Side-chain edits in a nanobody directed at an actinomycete HIT family hydrolase

An isoleucine, set between a glutamate and a proline in a surface loop, marked the site on the target, a HIT family diadenosine tetraphosphate hydrolase from Actinomycetes. The binder was a nanobody of 116 residues. All structures and effects on binding were computed with a model, and none was measured.

Target sequence: MSESETGRDTEGPGGTNGTESASETLFERIIAREIPADIVYETDTTLAFRDISPQASTHVLVVPKARHRTVADLAAADPGLLAEVVATAAKVAELEGLHDGYRIVFNTGPDAGQTVFHVHAHVLGGEQLGHFGRSSQ

Starting nanobody: QVQLVESGGGLVQPGGRLRLSCAASGFLSSFDVVQWYRQSPGTERELVAAIWIGSGLADYGDSVKGRFTISRDNAKTTVYLEMNSLKPEDTATYYCSAWKGDDLYWGRGTQVTVSS

Modelled complex:
Amino acid sequence: MSESETGRDTEGPGGTNGTESASETLFERIIAREIPADIVYETDTTLAFRDISPQASTHVLVVPKARHRTVADLAAADPGLLAEVVATAAKVAELEGLHDGYRIVFNTGPDAGQTVFHVHAHVLGGEQLGHFGRSSQ
Amino acid sequence: QVQLVESGGGLVQPGGRLRLSCAASGFLSSFDVVQWYRQSPGTERELVAAIWIGSGLADYGDSVKGRFTISRDNAKTTVYLEMNSLKPEDTATYYCSAWKGDDLYWGRGTQVTVSS
Repeated sequence: MSESETGRDTEGPGGTNGTESASETLFERIIAREIPADIVYETDTTLAFRDISPQASTHVLVVPKARHRTVADLAAADPGLLAEVVATAAKVAELEGLHDGYRIVFNTGPDAGQTVFHVHAHVLGGEQLGHFGRSSQ
Repeated sequence: QVQLVESGGGLVQPGGRLRLSCAASGFLSSFDVVQWYRQSPGTERELVAAIWIGSGLADYGDSVKGRFTISRDNAKTTVYLEMNSLKPEDTATYYCSAWKGDDLYWGRGTQVTVSS
């Protein structure tokens, strides 16, 4: 019996190319090694890789391998996995030598700058970080 | 609406070369990542190559490493796939895809046929 001929992603059936929705997120493709990344650390359930547009001397993203859209969704659905994401973030900070401090940030929604709706923690450090919120930092 | 347009496909002999191009209806610099996939009838889509538009970081599927090169122009308006040492098993429809945040866009594909 042949394998399914259709791929996992939506293609623009009916004549348009530029299908806007995908069954997988950008980060799922990085986890699957379909998109290259500078991987810093990996567990059975989490992956850590460098942000390609870093906002600090150390800027690493930590993602659960299972997709959840936001940290609030992850906390409700699988609090244990959220704890693993935070533990991986702390391990990354140790591996990066951030002994004088670091910041773990979860951005939620467009006003917070979330553009990939696959939860990710930003690990920021290696320098004096600016204040939260209203400043242009 | 964003449209991706592939070009450069065609018929070529084994051992030959082709260059595929992928262009968007706007600048590709607004995308994070561009990928090439290929698919023959009766098969699943296979990753060929991926490139981060900003950094130029790239990687390849195992079946094409050393033979294919993905790149983008200086203006970041076009992504190329240079295909060298083409084999009959490279025969497929080649699709460009591009990520902008959660949005994934696909072109309609361009046919590459490698036959003696």

Residues were numbered sequentially along each chain, without an antibody numbering scheme. In the starting complex, the target's Ile35 lay against the binder's Val33 and Gln35 (CDR1), Trp52 (CDR2) and Trp99 (CDR3). Framework Tyr37 hydrogen-bonded to the target's Arg29 and Glu34, while Asp102 of CDR3 met a separate target loop, Thr115 to Phe117. Each trial was made from the running best and compared with it.

Trial 1. Phenylalanine 31 to leucine, together with serine 55 to asparagine, appeared beneficial to predicted binding. In CDR2, Asn55 rested against the target's Ile52, whereas the serine had held no lasting contact, and framework Trp106 gained a contact with target Glu20. Position 31 in CDR1 had no steady partner in either form. The longer reach of asparagine may have helped, but the edits were not separated, and both were carried forward.

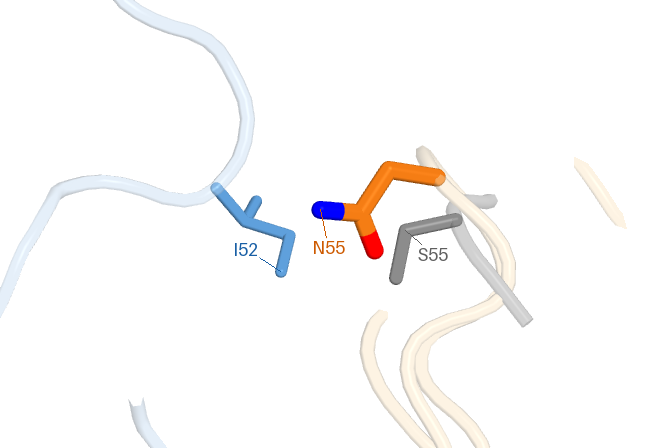
Serine 55 to asparagine beside target Ile52, with the old side chain in gray, the new one in orange and the target in blue. Here and below, any dashes link polar atoms that lie close in one sampled model; the text follows the consensus of the predictions, so the two can differ.

Trial 2. The variant with glycine 54 to valine and lysine 100 to arginine, set against the running best, was predicted to be a far stronger binder. Val54 placed a branched hydrocarbon against target Ile52, where glycine had offered no side chain. The binder's Trp52 also reached target Leu26, although Trp99 left target Ile35. Neither residue at position 100 engaged the target steadily, so added nonpolar packing by CDR2 seemed the likelier explanation. Both edits were kept.

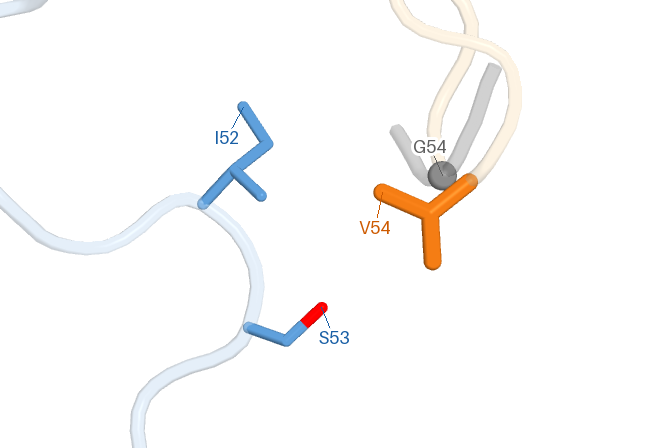
Glycine 54 to valine, with target Ile52 and Ser53.

Trial 3. Leucine 57 to tryptophan, with aspartate 103 to threonine, seemed to leave modelled affinity lower. The indole retained leucine's contacts with target Pro36 and Ile52 and extended to Ala37 and Asp38, while the binder's Tyr37 settled against target Arg29. However, Trp52 lost target Leu26, and position 103 gave up a faint contact with target Thr19. The broader surface at position 57 may not have repaid these losses, and the edits were dropped.

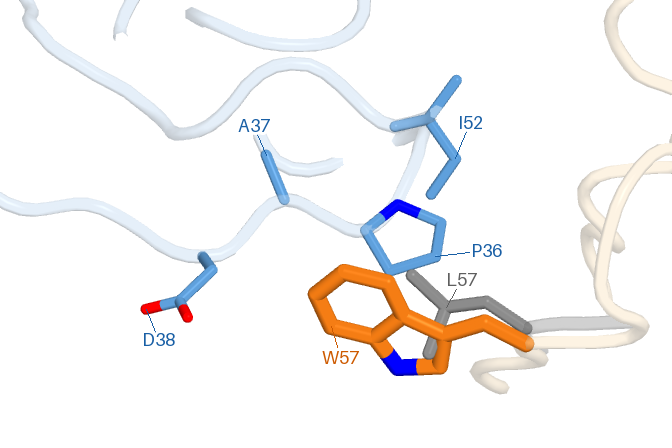
Leucine 57 to tryptophan, with target Pro36, Ala37, Asp38 and Ile52.

Trial 4. Aspartate 102 to glutamate, with leucine 104 to tyrosine, appeared detrimental to computed binding. Glu102 formed a salt bridge with target Arg69 but lost aspartate's hydrogen bond to the backbone of target Phe117. Tyr104 lay against target Ala22, without the earlier main-chain bond to Glu20, and the binder's Trp52 again lost Leu26. The original CDR3 hydrogen bonds were perhaps worth more than their replacements. Neither edit was retained.

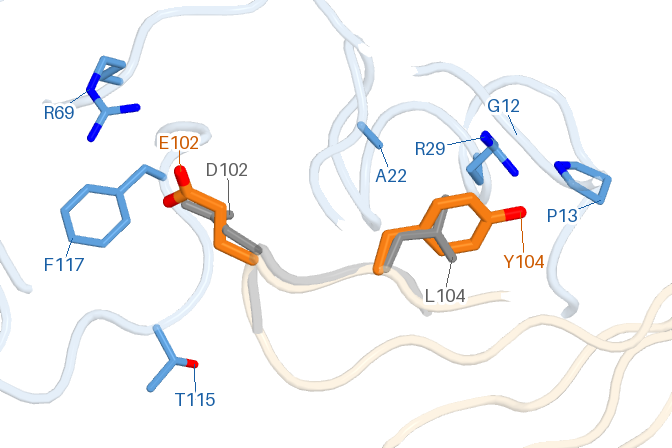
Aspartate 102 to glutamate and leucine 104 to tyrosine, with target residues including Ala22, Arg69, Thr115 and Phe117.

Trial 5. The variant with valine 54 to aspartate and asparagine 55 to histidine was predicted to be a far weaker binder than the running best. His55 stayed on target Ile52 and added a hydrogen bond to Ser53, but Asp54 made no stable contact and the nanobody shifted on the target. A carboxylate, which is costly to strip of water, was probably ill suited to the isoleucine surface that valine had covered. The pair was discarded.

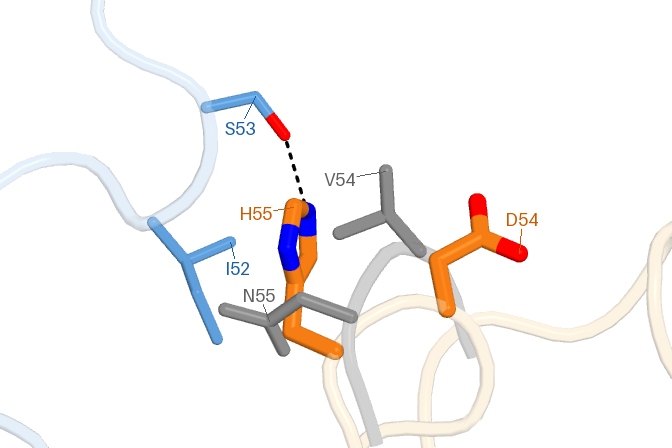
Valine 54 to aspartate and asparagine 55 to histidine, with target Ile52 and Ser53.

Trial 6. Asparagine 55 to lysine, with leucine 57 to tyrosine, seemed to leave expected affinity much lower. Both original residues had lain against target Ile52, and Leu57 against Pro36 as well. The variant could not be placed reliably on the target, so crowding by the larger side chains remained a conjecture. The running best stood.

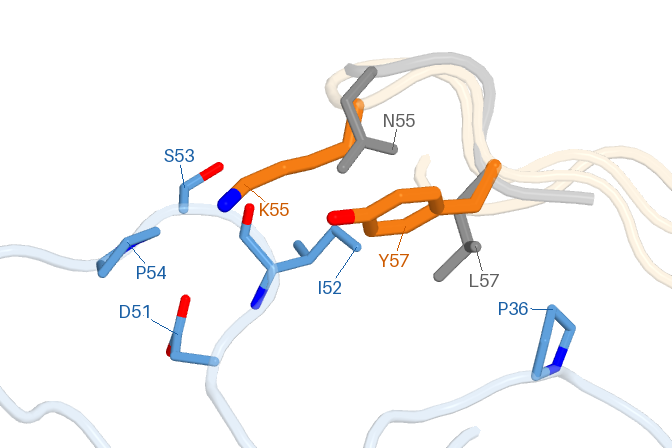
Asparagine 55 to lysine and leucine 57 to tyrosine, laid onto the earlier design's pose, with target Pro36 and Asp51 to Pro54.

Trial 7. Valine 33 to tyrosine, with tryptophan 52 to tyrosine, appeared highly detrimental to predicted binding. Val33 had touched target Ile35, while Trp52 had spanned the target's Leu26, Ile30, Ile35, Pro36 and Ile52 and hydrogen-bonded to the Pro36 backbone. No dependable arrangement emerged for the variant. Either edit could have spoiled the fit to this hydrophobic patch, and neither was kept.

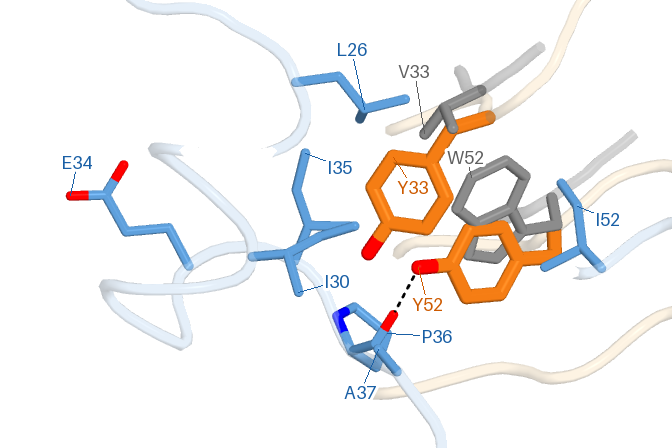
Valine 33 to tyrosine and tryptophan 52 to tyrosine, with target residues including Leu26, Ile30, Ile35 and Pro36.

Trial 8. The alanine 58 to valine variant, set against the running best, was a far weaker binder in the model. Both residues at this CDR2 position merely grazed target Pro36. Elsewhere the binder's Trp99 regained target Ile35, and Trp52 lost target Leu26. The branched side chain may have disturbed the seating of CDR2, but the contacts did not explain so large an effect. Alanine was retained.

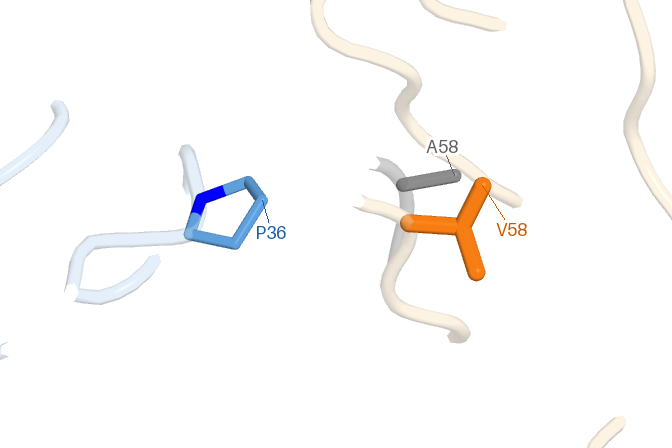
Alanine 58 to valine, with target Pro36.

Trial 9. Arginine 100 to lysine, with tyrosine 105 to phenylalanine, seemed to leave predicted affinity about where it was. Position 100 still had no regular partner. Tyr105 had rested on target Thr19, whereas Phe105 only brushed Gly18, Thr19 and Glu20. Unless the edits offset each other, neither the arginine nor the tyrosine hydroxyl mattered much, which was consistent with valine having been the useful edit in trial 2. The running best was unchanged.

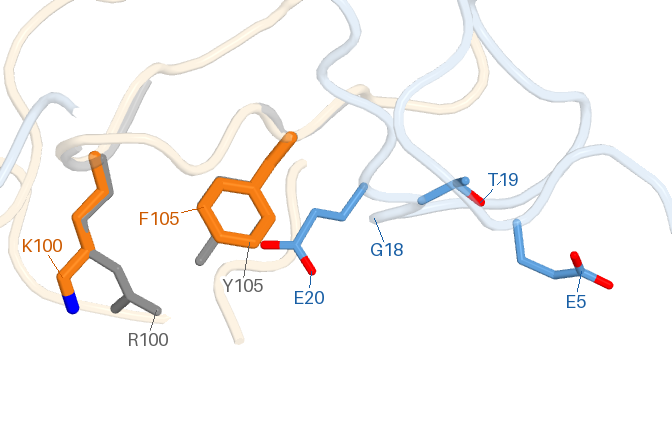
Arginine 100 to lysine and tyrosine 105 to phenylalanine, with target Glu5, Gly18, Thr19 and Glu20.

Trial 10. Tryptophan 52 to tyrosine, made alone, appeared highly detrimental to modelled binding. Tyrosine preserved the contacts with target Ile35, Pro36 and Ile52, including the backbone hydrogen bond, but did not reach Leu26 or Ile30. The binder's Leu57 also parted from Pro36. The value of tryptophan therefore seemed to lie in a ring system large enough to bridge the target's loop and helical residues, and it was retained.

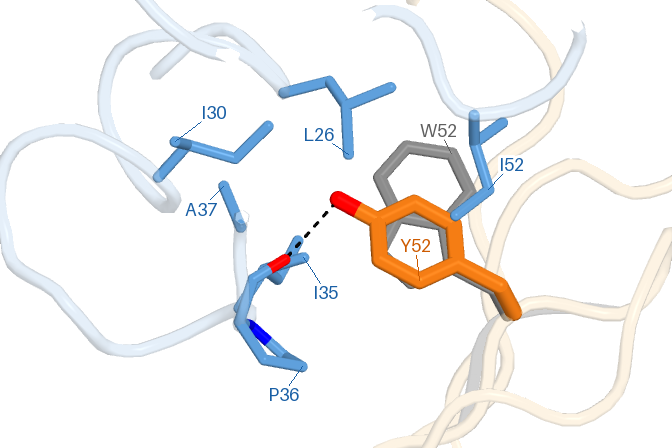
Tryptophan 52 to tyrosine, with target Leu26, Ile30, Ile35, Pro36, Ala37 and Ile52.

Trial 11. The variant with glutamine 35 to valine and tyrosine 105 to glutamine was computed to be a weaker binder than the running best. Val35 still met target Ile35 but could not reproduce glutamine's hydrogen bonds to target Arg29 and the Glu34 backbone. Gln105 stayed against target Thr19 and added a hydrogen bond to it, and Trp99 recovered target Ile35. The polar contacts lost from CDR1 plausibly outweighed these gains, and both edits were dropped.

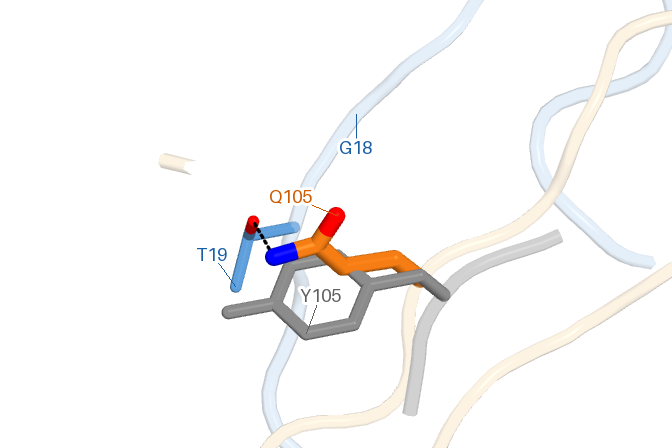
Tyrosine 105 to glutamine, with target Gly18 and Thr19.

Trial 12. Leucine 104 to lysine seemed to leave expected affinity essentially unchanged. A salt bridge with target Glu24 replaced the main-chain hydrogen bond to Glu20. Meanwhile the binder's Tyr37 lost its hydrogen bond to target Arg29, and Trp52 withdrew from target Leu26. The gain and the losses may have cancelled, and the edit was not adopted.

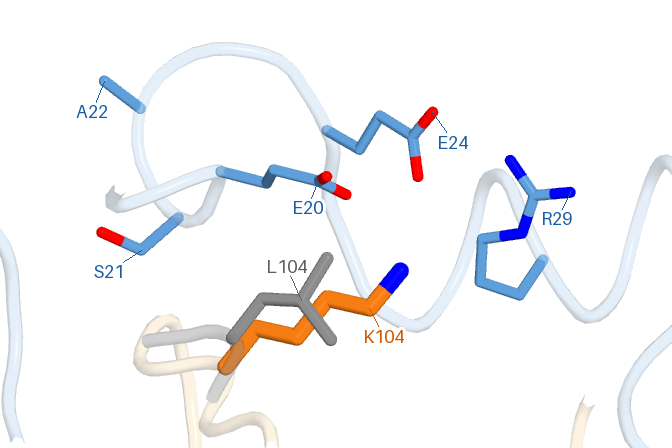
Leucine 104 to lysine, with target Glu20, Ser21, Ala22, Glu24 and Arg29.

Trial 13. Leucine 104 to arginine appeared beneficial to predicted binding. Like lysine, arginine paired with target Glu24, and the same bonds to Glu20 and Arg29 were lost. Arginine, however, also lay against target Asp9, framework Trp106 gained a hydrogen bond to the backbone of target Thr10, and Trp52 stayed on Leu26. Since positive charge alone had not sufficed, the longer side chain and broad guanidinium group probably fitted this acidic region better. The edit was carried forward.

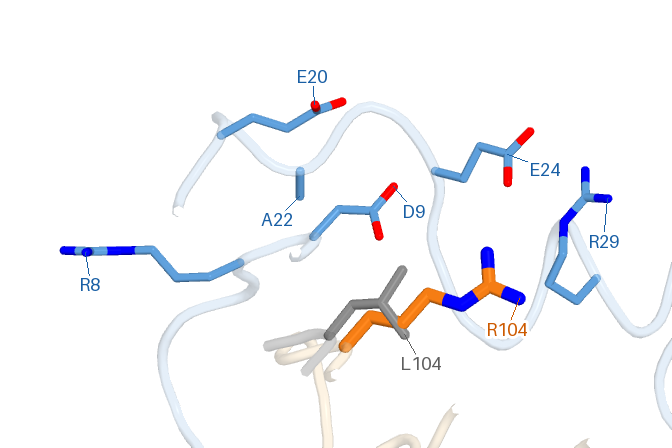
Leucine 104 to arginine, with target residues including Asp9, Glu20, Glu24 and Arg29.

Trial 14. The variant with tryptophan 52 to methionine and arginine 100 to asparagine was predicted to bind far more weakly than the running best. Its position on the target was too uncertain for contacts to be assigned. Arg100 had lacked a steady partner, whereas Trp52 had covered the hydrophobic patch, so exchanging the rigid indole for a slender, flexible chain was the more probable cause. Both edits were set aside.

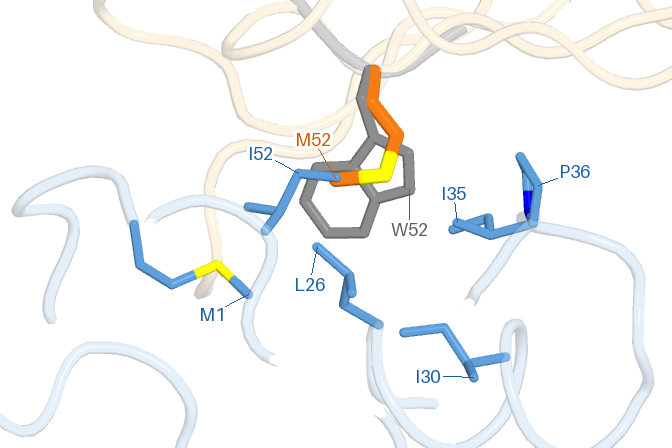
Tryptophan 52 to methionine, laid onto the earlier design's pose, with target residues including Leu26, Ile30, Ile35, Pro36 and Ile52.

Trial 15. Asparagine 55 to valine seemed to leave computed affinity much lower. Asn55 had adjoined target Ile52, but the variant yielded no trustworthy complex, so contacts could not explain the result. Asparagine readily adopts turn conformations that valine resists, and the shape of CDR2 may have mattered more here than hydrophobicity. Asparagine was kept.

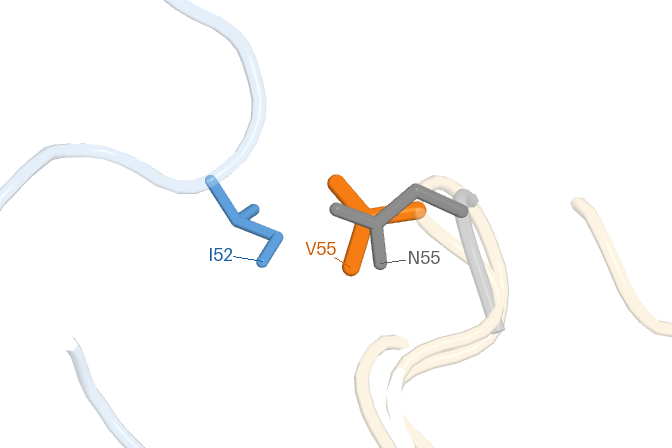
Asparagine 55 to valine, laid onto the earlier design's pose, with target Ile52.

Trial 16. Alanine 50 to tyrosine, with aspartate 102 to tyrosine, appeared severely detrimental to modelled binding. Ala50 had lightly touched target Glu34, Ile35 and Pro36, and Asp102 had held the target's Thr115 to Phe117 loop through packing and backbone hydrogen bonds. The variant could not be positioned with confidence. A ring may have found no room at position 50, or the aspartate may have been missed. Neither edit was carried forward.

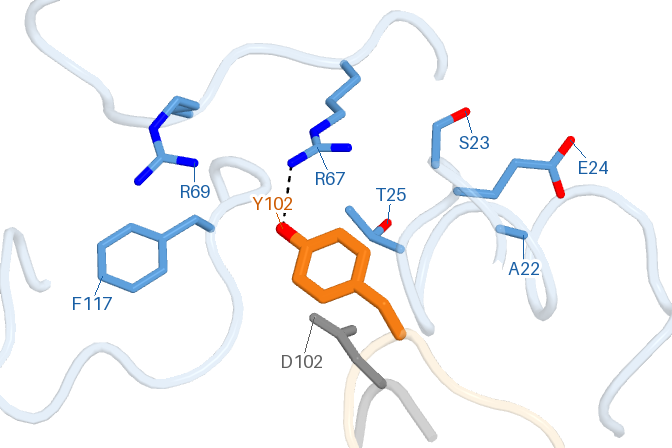
Aspartate 102 to tyrosine, with target residues including Glu24, Arg67, Arg69 and Phe117.

The best design overall came from trial 13 and was predicted to bind far better than the starting nanobody. It carried phenylalanine 31 to leucine, glycine 54 to valine, serine 55 to asparagine, lysine 100 to arginine and leucine 104 to arginine.

Final nanobody: QVQLVESGGGLVQPGGRLRLSCAASGFLSSLDVVQWYRQSPGTERELVAAIWIVNGLADYGDSVKGRFTISRDNAKTTVYLEMNSLKPEDTATYYCSAWRGDDRYWGRGTQVTVSS

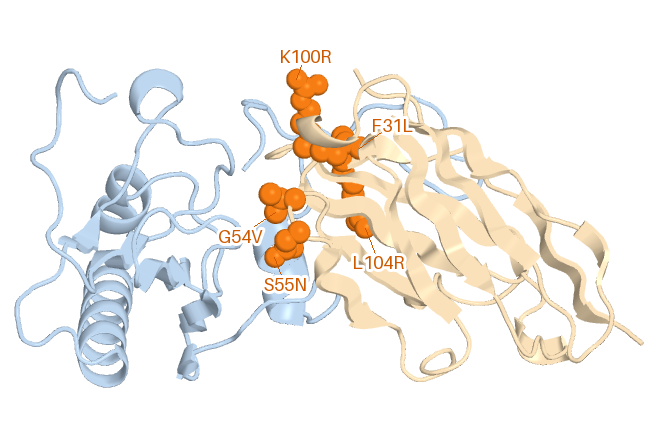
The whole final complex, with the target in pale blue, the binder in pale orange and the side chains that differ from the start as orange spheres.

The predictions favored a binder built around tryptophan at position 52, covering the target's Leu26, Ile30, Ile35, Pro36 and Ile52. Around it they favored side chains of modest size against target Ile52, namely nonpolar Val54 and Leu57 and polar Asn55, with a small alanine at 58. The preferred design also kept Val33 on target Ile35, Gln35 and Tyr37 hydrogen-bonded to target Glu34, and Trp99 against the target's Glu24 to Leu26 stretch and Arg29. Further along CDR3, the predictions favored a short aspartate at 102 for the backbone of the target's Thr115 to Phe117 loop, and arginine at 104 for its Asp9 and Glu24. Positions 100 and 105 tolerated conservative exchange.

The clearest edits to avoid, each tested alone, were tyrosine at 52 and valine at 55 or 58. Paired edits argued less directly against charge at 54, loss of the amide at 35, longer side chains at 102, and aromatic bulk at 33, 50 or 57. No variant in which position 52 lost target Leu26 was predicted to bind better, whatever it gained elsewhere.